# Reading the Interface Between a Minibinder and a Universal Stress Protein

The target was a UspA-related nucleotide-binding protein from Betaproteobacteria, a member of the universal stress protein family. The binder was a 63-residue miniprotein.

Target sequence: MKILLPVDGSKSALNAAKYVAKLTKQLSSKCTVTLISVHDDIGLSHVKQFVANSVIDDYLREVSEKELKGAQKVLDTAGVKHSMVIKRGNIANEIIALANKEKFDLIVMGSKGRSGILDAIMGSVAQRVGNTAKQAVLLIK

Starting binder: MVKRIRARMKVDDYEENVEFELVANEEYMSKEEVIKLLKTYHEVHNGGKISENMEFEVEEEEV

Predicted structure:
Amino acid sequence: MKILLPVDGSKSALNAAKYVAKLTKQLSSKCTVTLISVHDDIGLSHVKQFVANSVIDDYLREVSEKELKGAQKVLDTAGVKHSMVIKRGNIANEIIALANKEKFDLIVMGSKGRSGILDAIMGSVAQRVGNTAKQAVLLIK
Amino acid sequence: MVKRIRARMKVDDYEENVEFELVANEEYMSKEEVIKLLKTYHEVHNGGKISENMEFEVEEEEV
Repeated sequence: MKILLPVDGSKSALNAAKYVAKLTKQLSSKCTVTLISVHDDIGLSHVKQFVANSVIDDYLREVSEKELKGAQKVLDTAGVKHSMVIKRGNIANEIIALANKEKFDLIVMGSKGRSGILDAIMGSVAQRVGNTAKQAVLLIK
Repeated sequence: MVKRIRARMKVDDYEENVEFELVANEEYMSKEEVIKLLKTYHEVHNGGKISENMEFEVEEEEV
């Protein structure tokens, strides 16, 4: 089973990582886990004209690395092997594109919100992925 | 048109009242398969025991 785990550094993304760690340890079948962090540069459009593209790339990579670190620590503490992917672009589209390209079976991601009700930035990405992906999407709230 | 299956389950025995929501396209996973898979994920989370306080909602919507 190939599991794709999008992360954004949120509490719900960490909860999703904790669940994935439990799931992979309790399954007798072989599981692979891939973490993905995606950012676009839309929020940086006003500064892009004043700095080189490499500066923007380095900044976004650092943000992605920080976001991945929490989920990696959860998986490492549980002894779960994993790989990482950093992407630039539309968050939902990049998640879905990787899931299709690498033939993932399941997408597990955090969905922020109160019990029964959702909506933060990750919440809207989670909804878009759930509404569009061909794979099953497990949302952890 | 293809139907999207959305199943929700609340679990009170995770540290902060976790909700599980499984979303699948009916073209790739039937309603019965979605429910079965969500129950399996709950069993994994709850140590192989199904909670008596488990709530299920199943919705179908056109895509």

All structures and outcomes here were computed rather than measured, so every binding effect is a prediction.

The site centered on the target's last strand, V137 to I140, and the terminal K141. The binder's second strand paired with this stretch through backbone hydrogen bonds, while its helix lay against target Y19, L23 and Q26. Each mutant was compared with the template, meaning the best design up to that point.

## 1. N17D/Y28W

The first mutant carried N17D/Y28W, and the predicted outcome was a decline in binding. Binder N17, on the pairing strand, had grazed target K141, and loop residue Y28 had rested on target K134. The mutant could not be placed reliably, leaving it unclear whether the added charge or the larger ring was responsible.

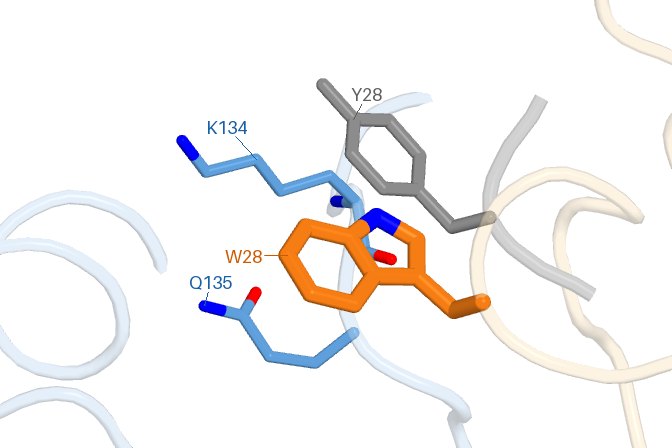
Y28W near target K134 and Q135, with the old side chain gray, the new one orange and target residues blue. In every panel, a dashed line is a polar contact in that particular model; the text counts only contacts that most of the models share.

## 2. V23I/L38E

With V23I/L38E, the modeled hold on the target loosened. Binder V23 had touched target G130 and shared a backbone hydrogen bond with V137, while helix residue L38 had brushed target L138. No dependable pose emerged. Putting a charge near that leucine may have been costly, though neither swap was made alone.

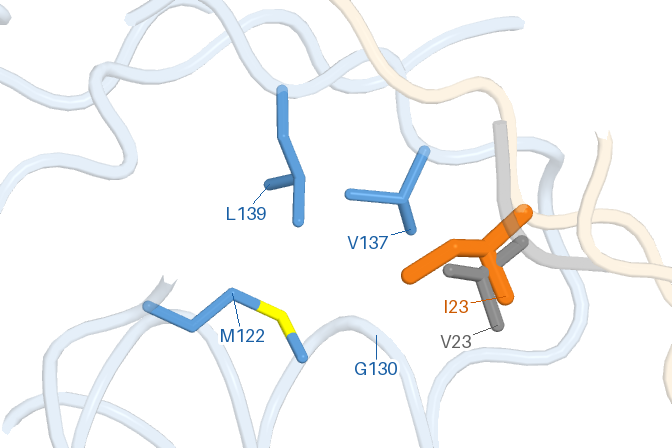
V23I with target M122, G130, V137 and L139.

## 3. E19I

Here E19I lowered predicted binding. Binder E19 had held target K141 through packing, a backbone hydrogen bond and a salt bridge, and the mutant's placement was uncertain. Isoleucine suits a strand but cannot pair with a positive charge, so the salt bridge probably mattered.

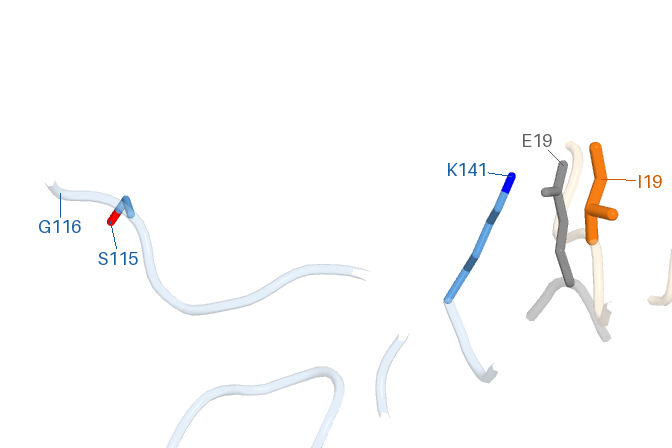
E19I with target S115, G116 and K141.

## 4. N25R/Y41F

The next change was N25R/Y41F, and computed binding improved. Binder N25 had lacked a steady partner, whereas the longer arginine reached target T132. In the helix, F41 kept tyrosine's contacts with target L106 and L138 and its backbone hydrogen bond to Y19, while packing against Y19 instead of L23. Losing a hydroxyl plausibly suited this greasy patch, but either swap could have helped. Both entered the template.

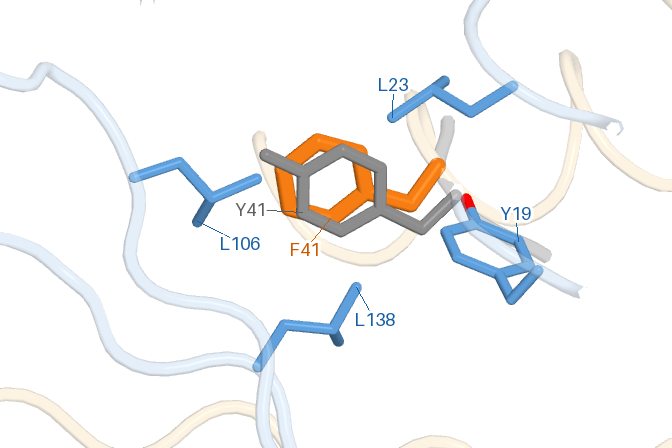
Y41F among target Y19, L23, L106 and L138.

## 5. V63R

With V63R, the predicted hold was essentially unchanged. The binder's last residue only skimmed target N131, whether valine or arginine, so the charge apparently found little to do. The template kept valine.

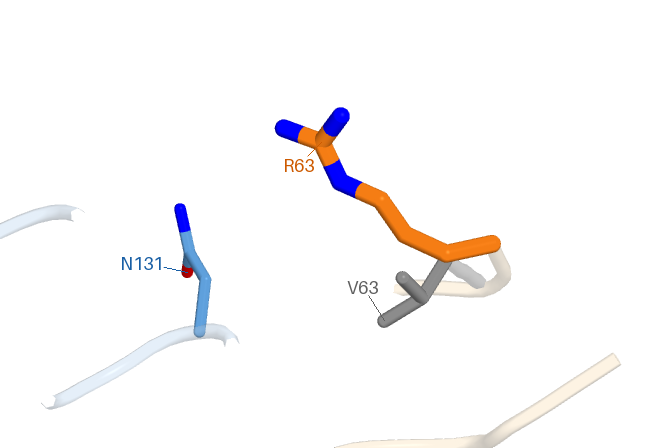
V63R beside target N131, with the old binder laid onto the new pose.

## 6. E21Y/R25H

Here E21Y/R25H reduced expected binding. Binder E21 had lain against target L139, backbone bonded to backbone, and R25 had touched target T132. The mutant lacked a trustworthy pose. A bulky tyrosine in the pairing strand or histidine's shorter reach could have contributed.

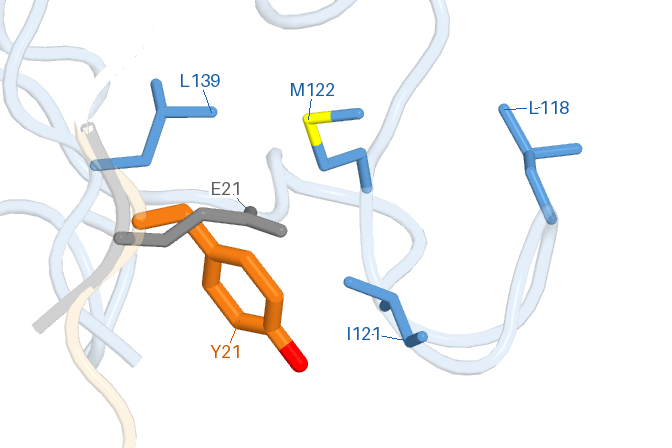
E21Y with target L118, I121, M122 and L139.

## 7. R6N/L22P

This mutant introduced R6N/L22P, and the result was a large decline in predicted binding. Binder R6 had only grazed target M122, but L22 had rested on target L138 from the middle of the pairing strand. No reliable complex was found. Proline lacks an amide hydrogen and distorts strands, making it the likelier cause.

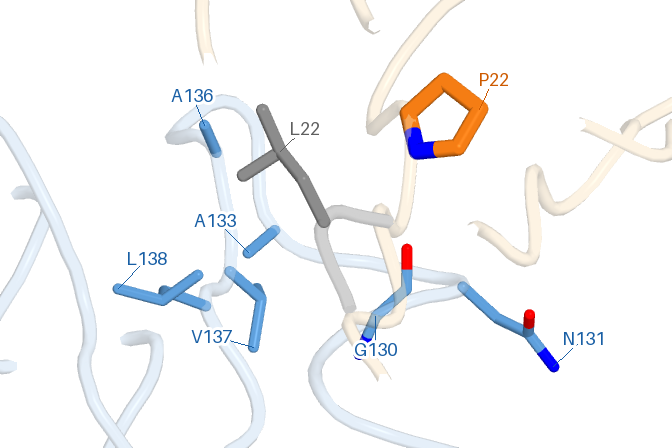
L22P near target A136, V137 and L138, with the mutant laid onto the earlier design's pose.

## 8. E21P/G47Q

With E21P/G47Q, the computed hold loosened sharply. Binder E21 had supplied backbone hydrogen bonding to target L139, while loop residue G47 had hardly met target Q26. The pose again became uncertain. Proline probably disrupted the strand pairing, although replacing a flexible glycine could also have strained the loop.

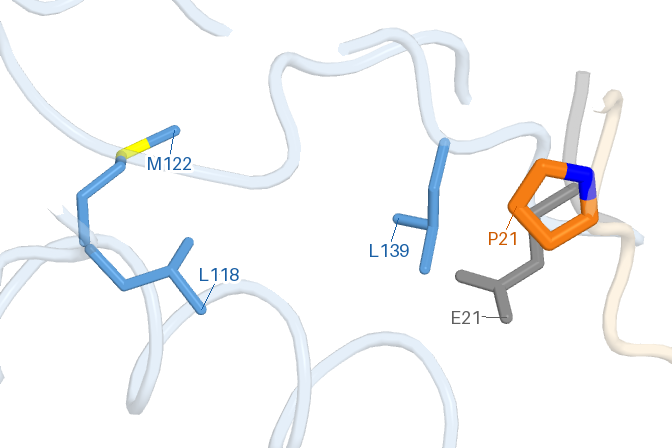
E21P with target L118, M122 and L139.

## 9. R4V/V23I

Here R4V/V23I raised predicted binding greatly. On the binder's first strand, V4 gave up arginine's hydrogen bond to target N131, while nearby R6 gained one to target Q127. Binder I23 preserved the G130 contact and the backbone bond to V137, and its extra carbon reached target L139.

Fuller hydrophobic packing was a plausible explanation, but the two swaps shared the credit, and both were carried forward. The result also cast suspicion on L38E in mutant 2, although that template had been different.

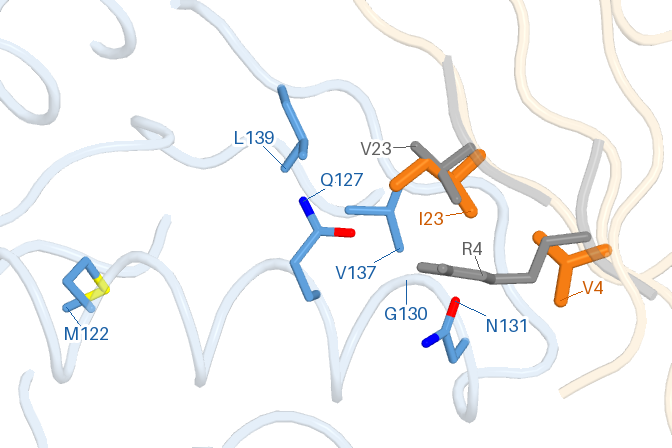
R4V/V23I with target Q127, G130, N131, V137 and L139.

## 10. F20M

The single swap F20M gave an improvement in modeled binding. Binder F20 had touched target Y19, L138 and I140. Methionine kept only Y19 and I140, and neighboring binder E21 stopped packing against target L139. These losses did not explain the gain, but an aromatic ring seemed unnecessary here. M20 joined the template.

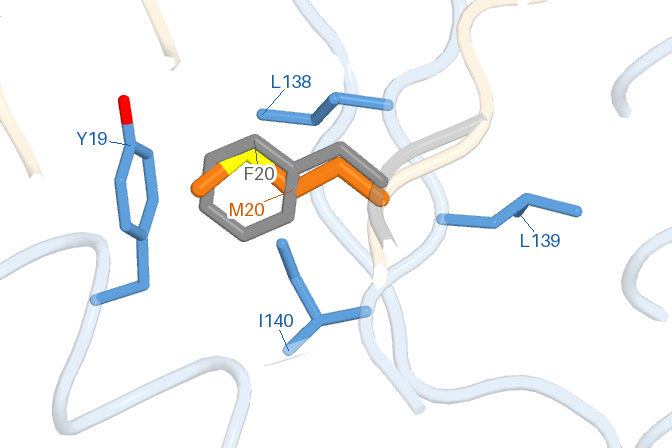
F20M with target Y19, L138, L139 and I140.

## 11. R25T

With R25T, the expected hold loosened. Binder R25 had leaned on target T132 and hydrogen-bonded to its backbone, whereas the short, polar threonine only brushed target N131 and A133. One comparison could not show whether losing the arginine contacts or introducing threonine caused the drop.

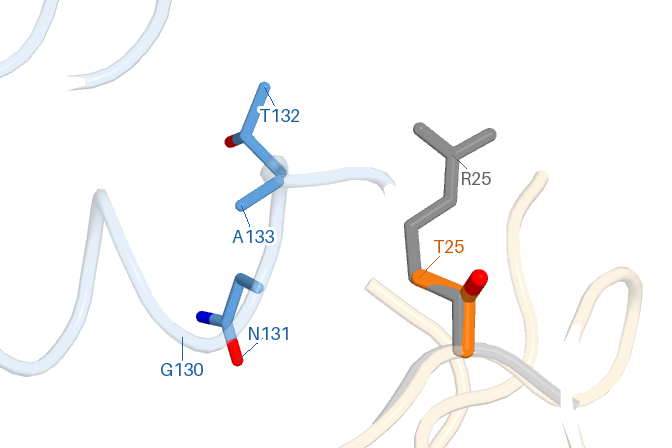
R25T beside target N131, T132 and A133.

## 12. Y28K

Here Y28K kept predicted binding about steady. Lysine lay against target K134 as tyrosine had, despite the like charges, perhaps using its hydrocarbon stem. Binder R25 gained a hydrogen bond to the backbone of target A133, and binder V4 lost contact with N131. The swap was not kept.

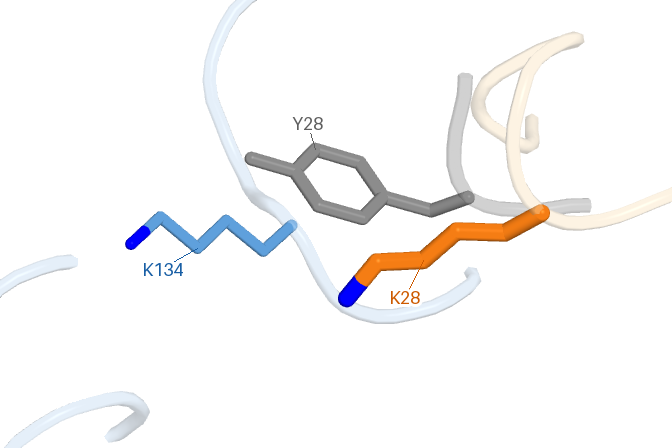
Y28K beside target K134.

## 13. H45N

The binder next received H45N, with no real change in computed binding. Both helix residues touched target Y19. Histidine had bonded to target K22 through its backbone, and asparagine did so through its side chain, apparently an even trade. H45 stayed.

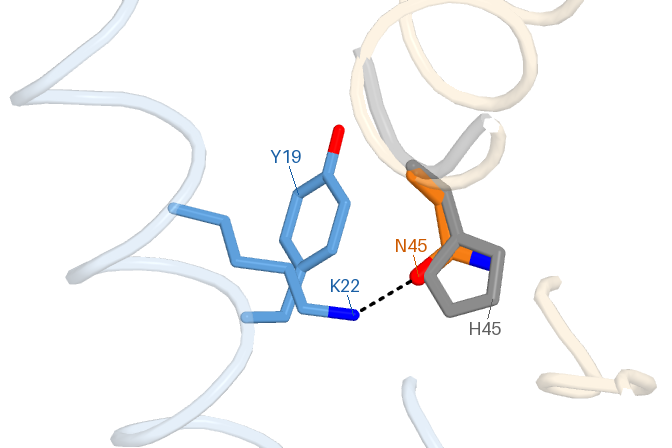
H45N with target Y19 and K22.

## 14. R25V

With R25V, the modeled hold was about the same. Valine lost arginine's packing and hydrogen bond at target T132 and only skimmed G130 through A133. Since threonine had lost those contacts too, their absence alone could not explain mutant 11. The nonpolar valine may have suited this spot better than the similarly shaped threonine. The template retained R25.

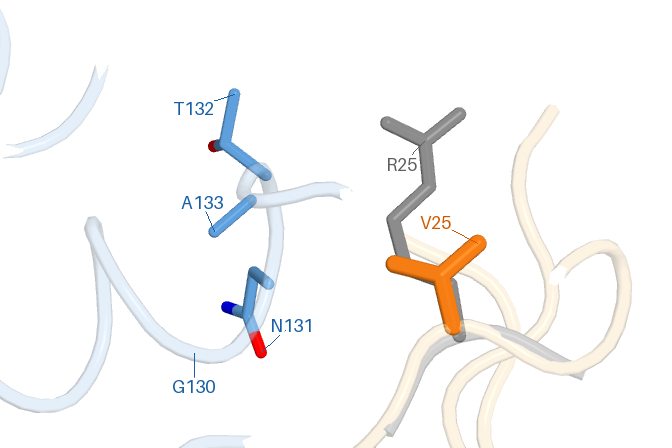
R25V with target G130, N131, T132 and A133.

## 15. M20S/K39R

Here M20S/K39R raised predicted binding. Serine gave up methionine's packing on target Y19 and I140, and binder position 39 had no steady target contact before or after. The binder's helix rearranged its contacts: V44 gained target L27 and H45 gained K22, while F41 lost Y19. Binder V4 also left target N131. A smaller residue at position 20 may have let the helix settle differently, but neither swap was isolated. Both were carried forward.

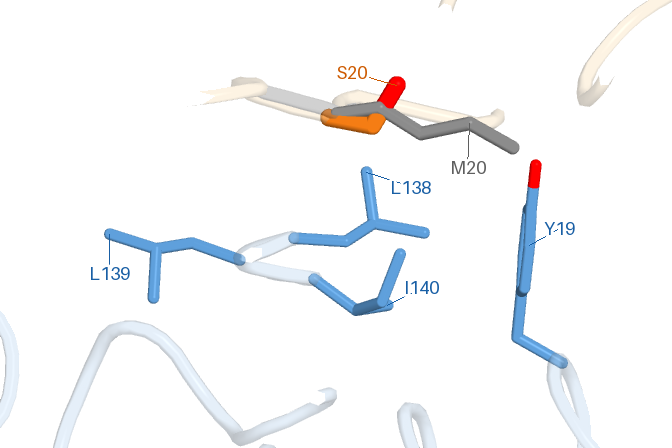
M20S with target Y19, L138, L139 and I140.

## 16. S20V/V44L

This mutant combined S20V/V44L, and expected binding declined. Binder V20 packed against target Y19, L138 and I140, and binder F41 gained L138. In the helix, L44 met the same target residues as valine had: L23, Q26 and L27. The added contacts did not account for a loss, though the extra bulk at either position may have fitted awkwardly.

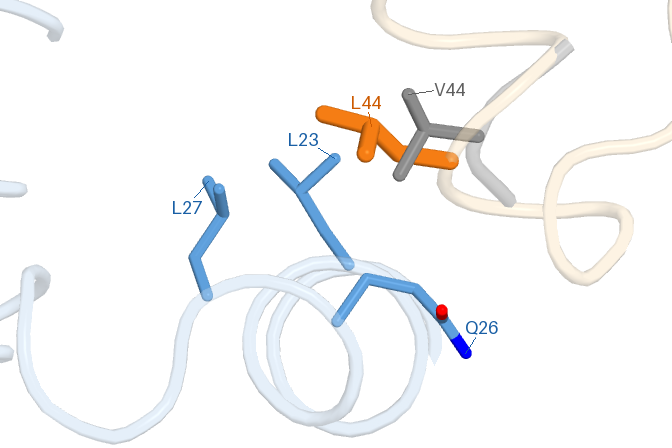
V44L against target L23, Q26 and L27.

## 17. S20M/L37R

With S20M/L37R, the predicted hold was roughly unchanged. Methionine packed on target Y19, L138 and I140, while binder position 37 made no steady target contact as either residue. Binder V4 and F41 gained contacts, but V44 lost target L27 and H45 lost its packing on K22. This largely reversed the shift in mutant 15 at no evident cost, so serine itself was not clearly superior. The template stood.

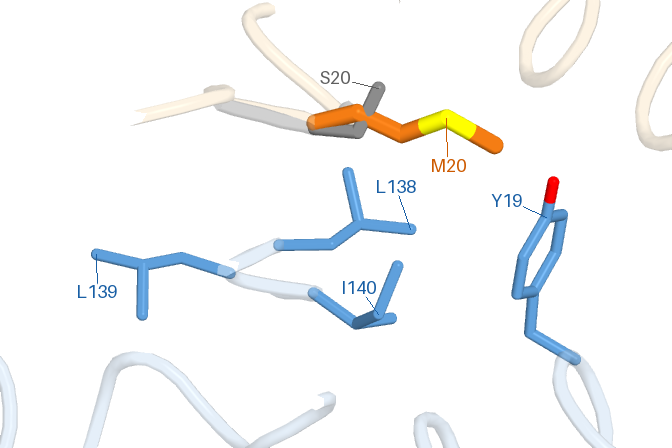
S20M with target Y19, L138, L139 and I140.

## 18. E19I/Y28N

Here E19I/Y28N lowered computed binding steeply. Binder E19 had formed the salt bridge to target K141, Y28 had rested on target K134, and the mutant had no dependable pose. E19I had already hurt on its own, making the lost charge pair a likely contributor. The shorter asparagine's share remained unknown.

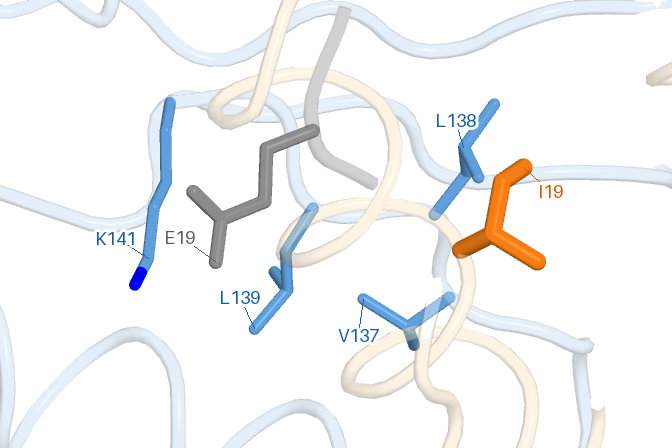
E19I near target L139 and K141, with the mutant laid onto the earlier design's pose.

## What the predictions favored

The best design was mutant 15, which differed from the start by R4V/F20S/V23I/N25R/K39R/Y41F. Its predicted binding was far better than the starting binder's, and its interface was modeled with confidence.

Final binder: MVKVIRARMKVDDYEENVESELIAREEYMSKEEVIKLLRTFHEVHNGGKISENMEFEVEEEEV

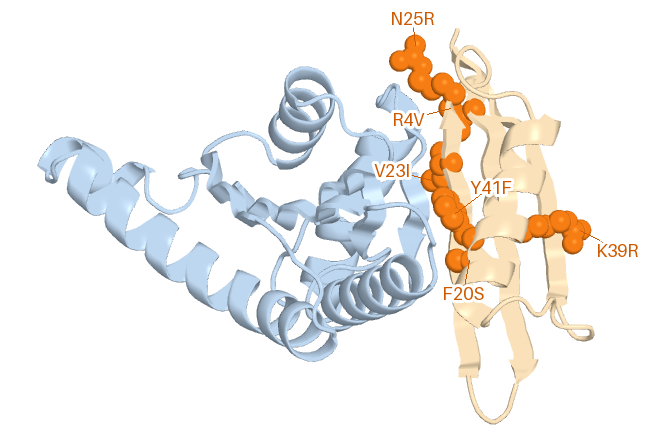
The final complex, with the target pale blue, the binder pale orange and side chains that differ from the start as orange spheres.

Above all, the predictions favored an intact pairing strand, with binder positions 19, 21 and 23 bonded through their backbones to target K141, L139 and V137. The preferred side chains were glutamate at 19 for the K141 salt bridge, leucine at 22 against L138, and isoleucine at 23 against G130 and L139. Beside that strand, binder E16 paired with target K22, and R6 hydrogen-bonded to Q127 and N131.

On the helix, the favored arrangement put hydrophobic F41 and V44 against the patch formed by target L23, L27 and L106, with a polar histidine or asparagine at 45 near Y19 and K22. Elsewhere there was latitude: methionine or serine at 20, arginine or valine at 25, and tyrosine or lysine at 28.

The clearest things to avoid were isoleucine at 19, threonine at 25 and, judging from paired swaps, proline in the pairing strand. Glutamate at 38 was also suspect, and added contacts alone did not guarantee better predicted binding.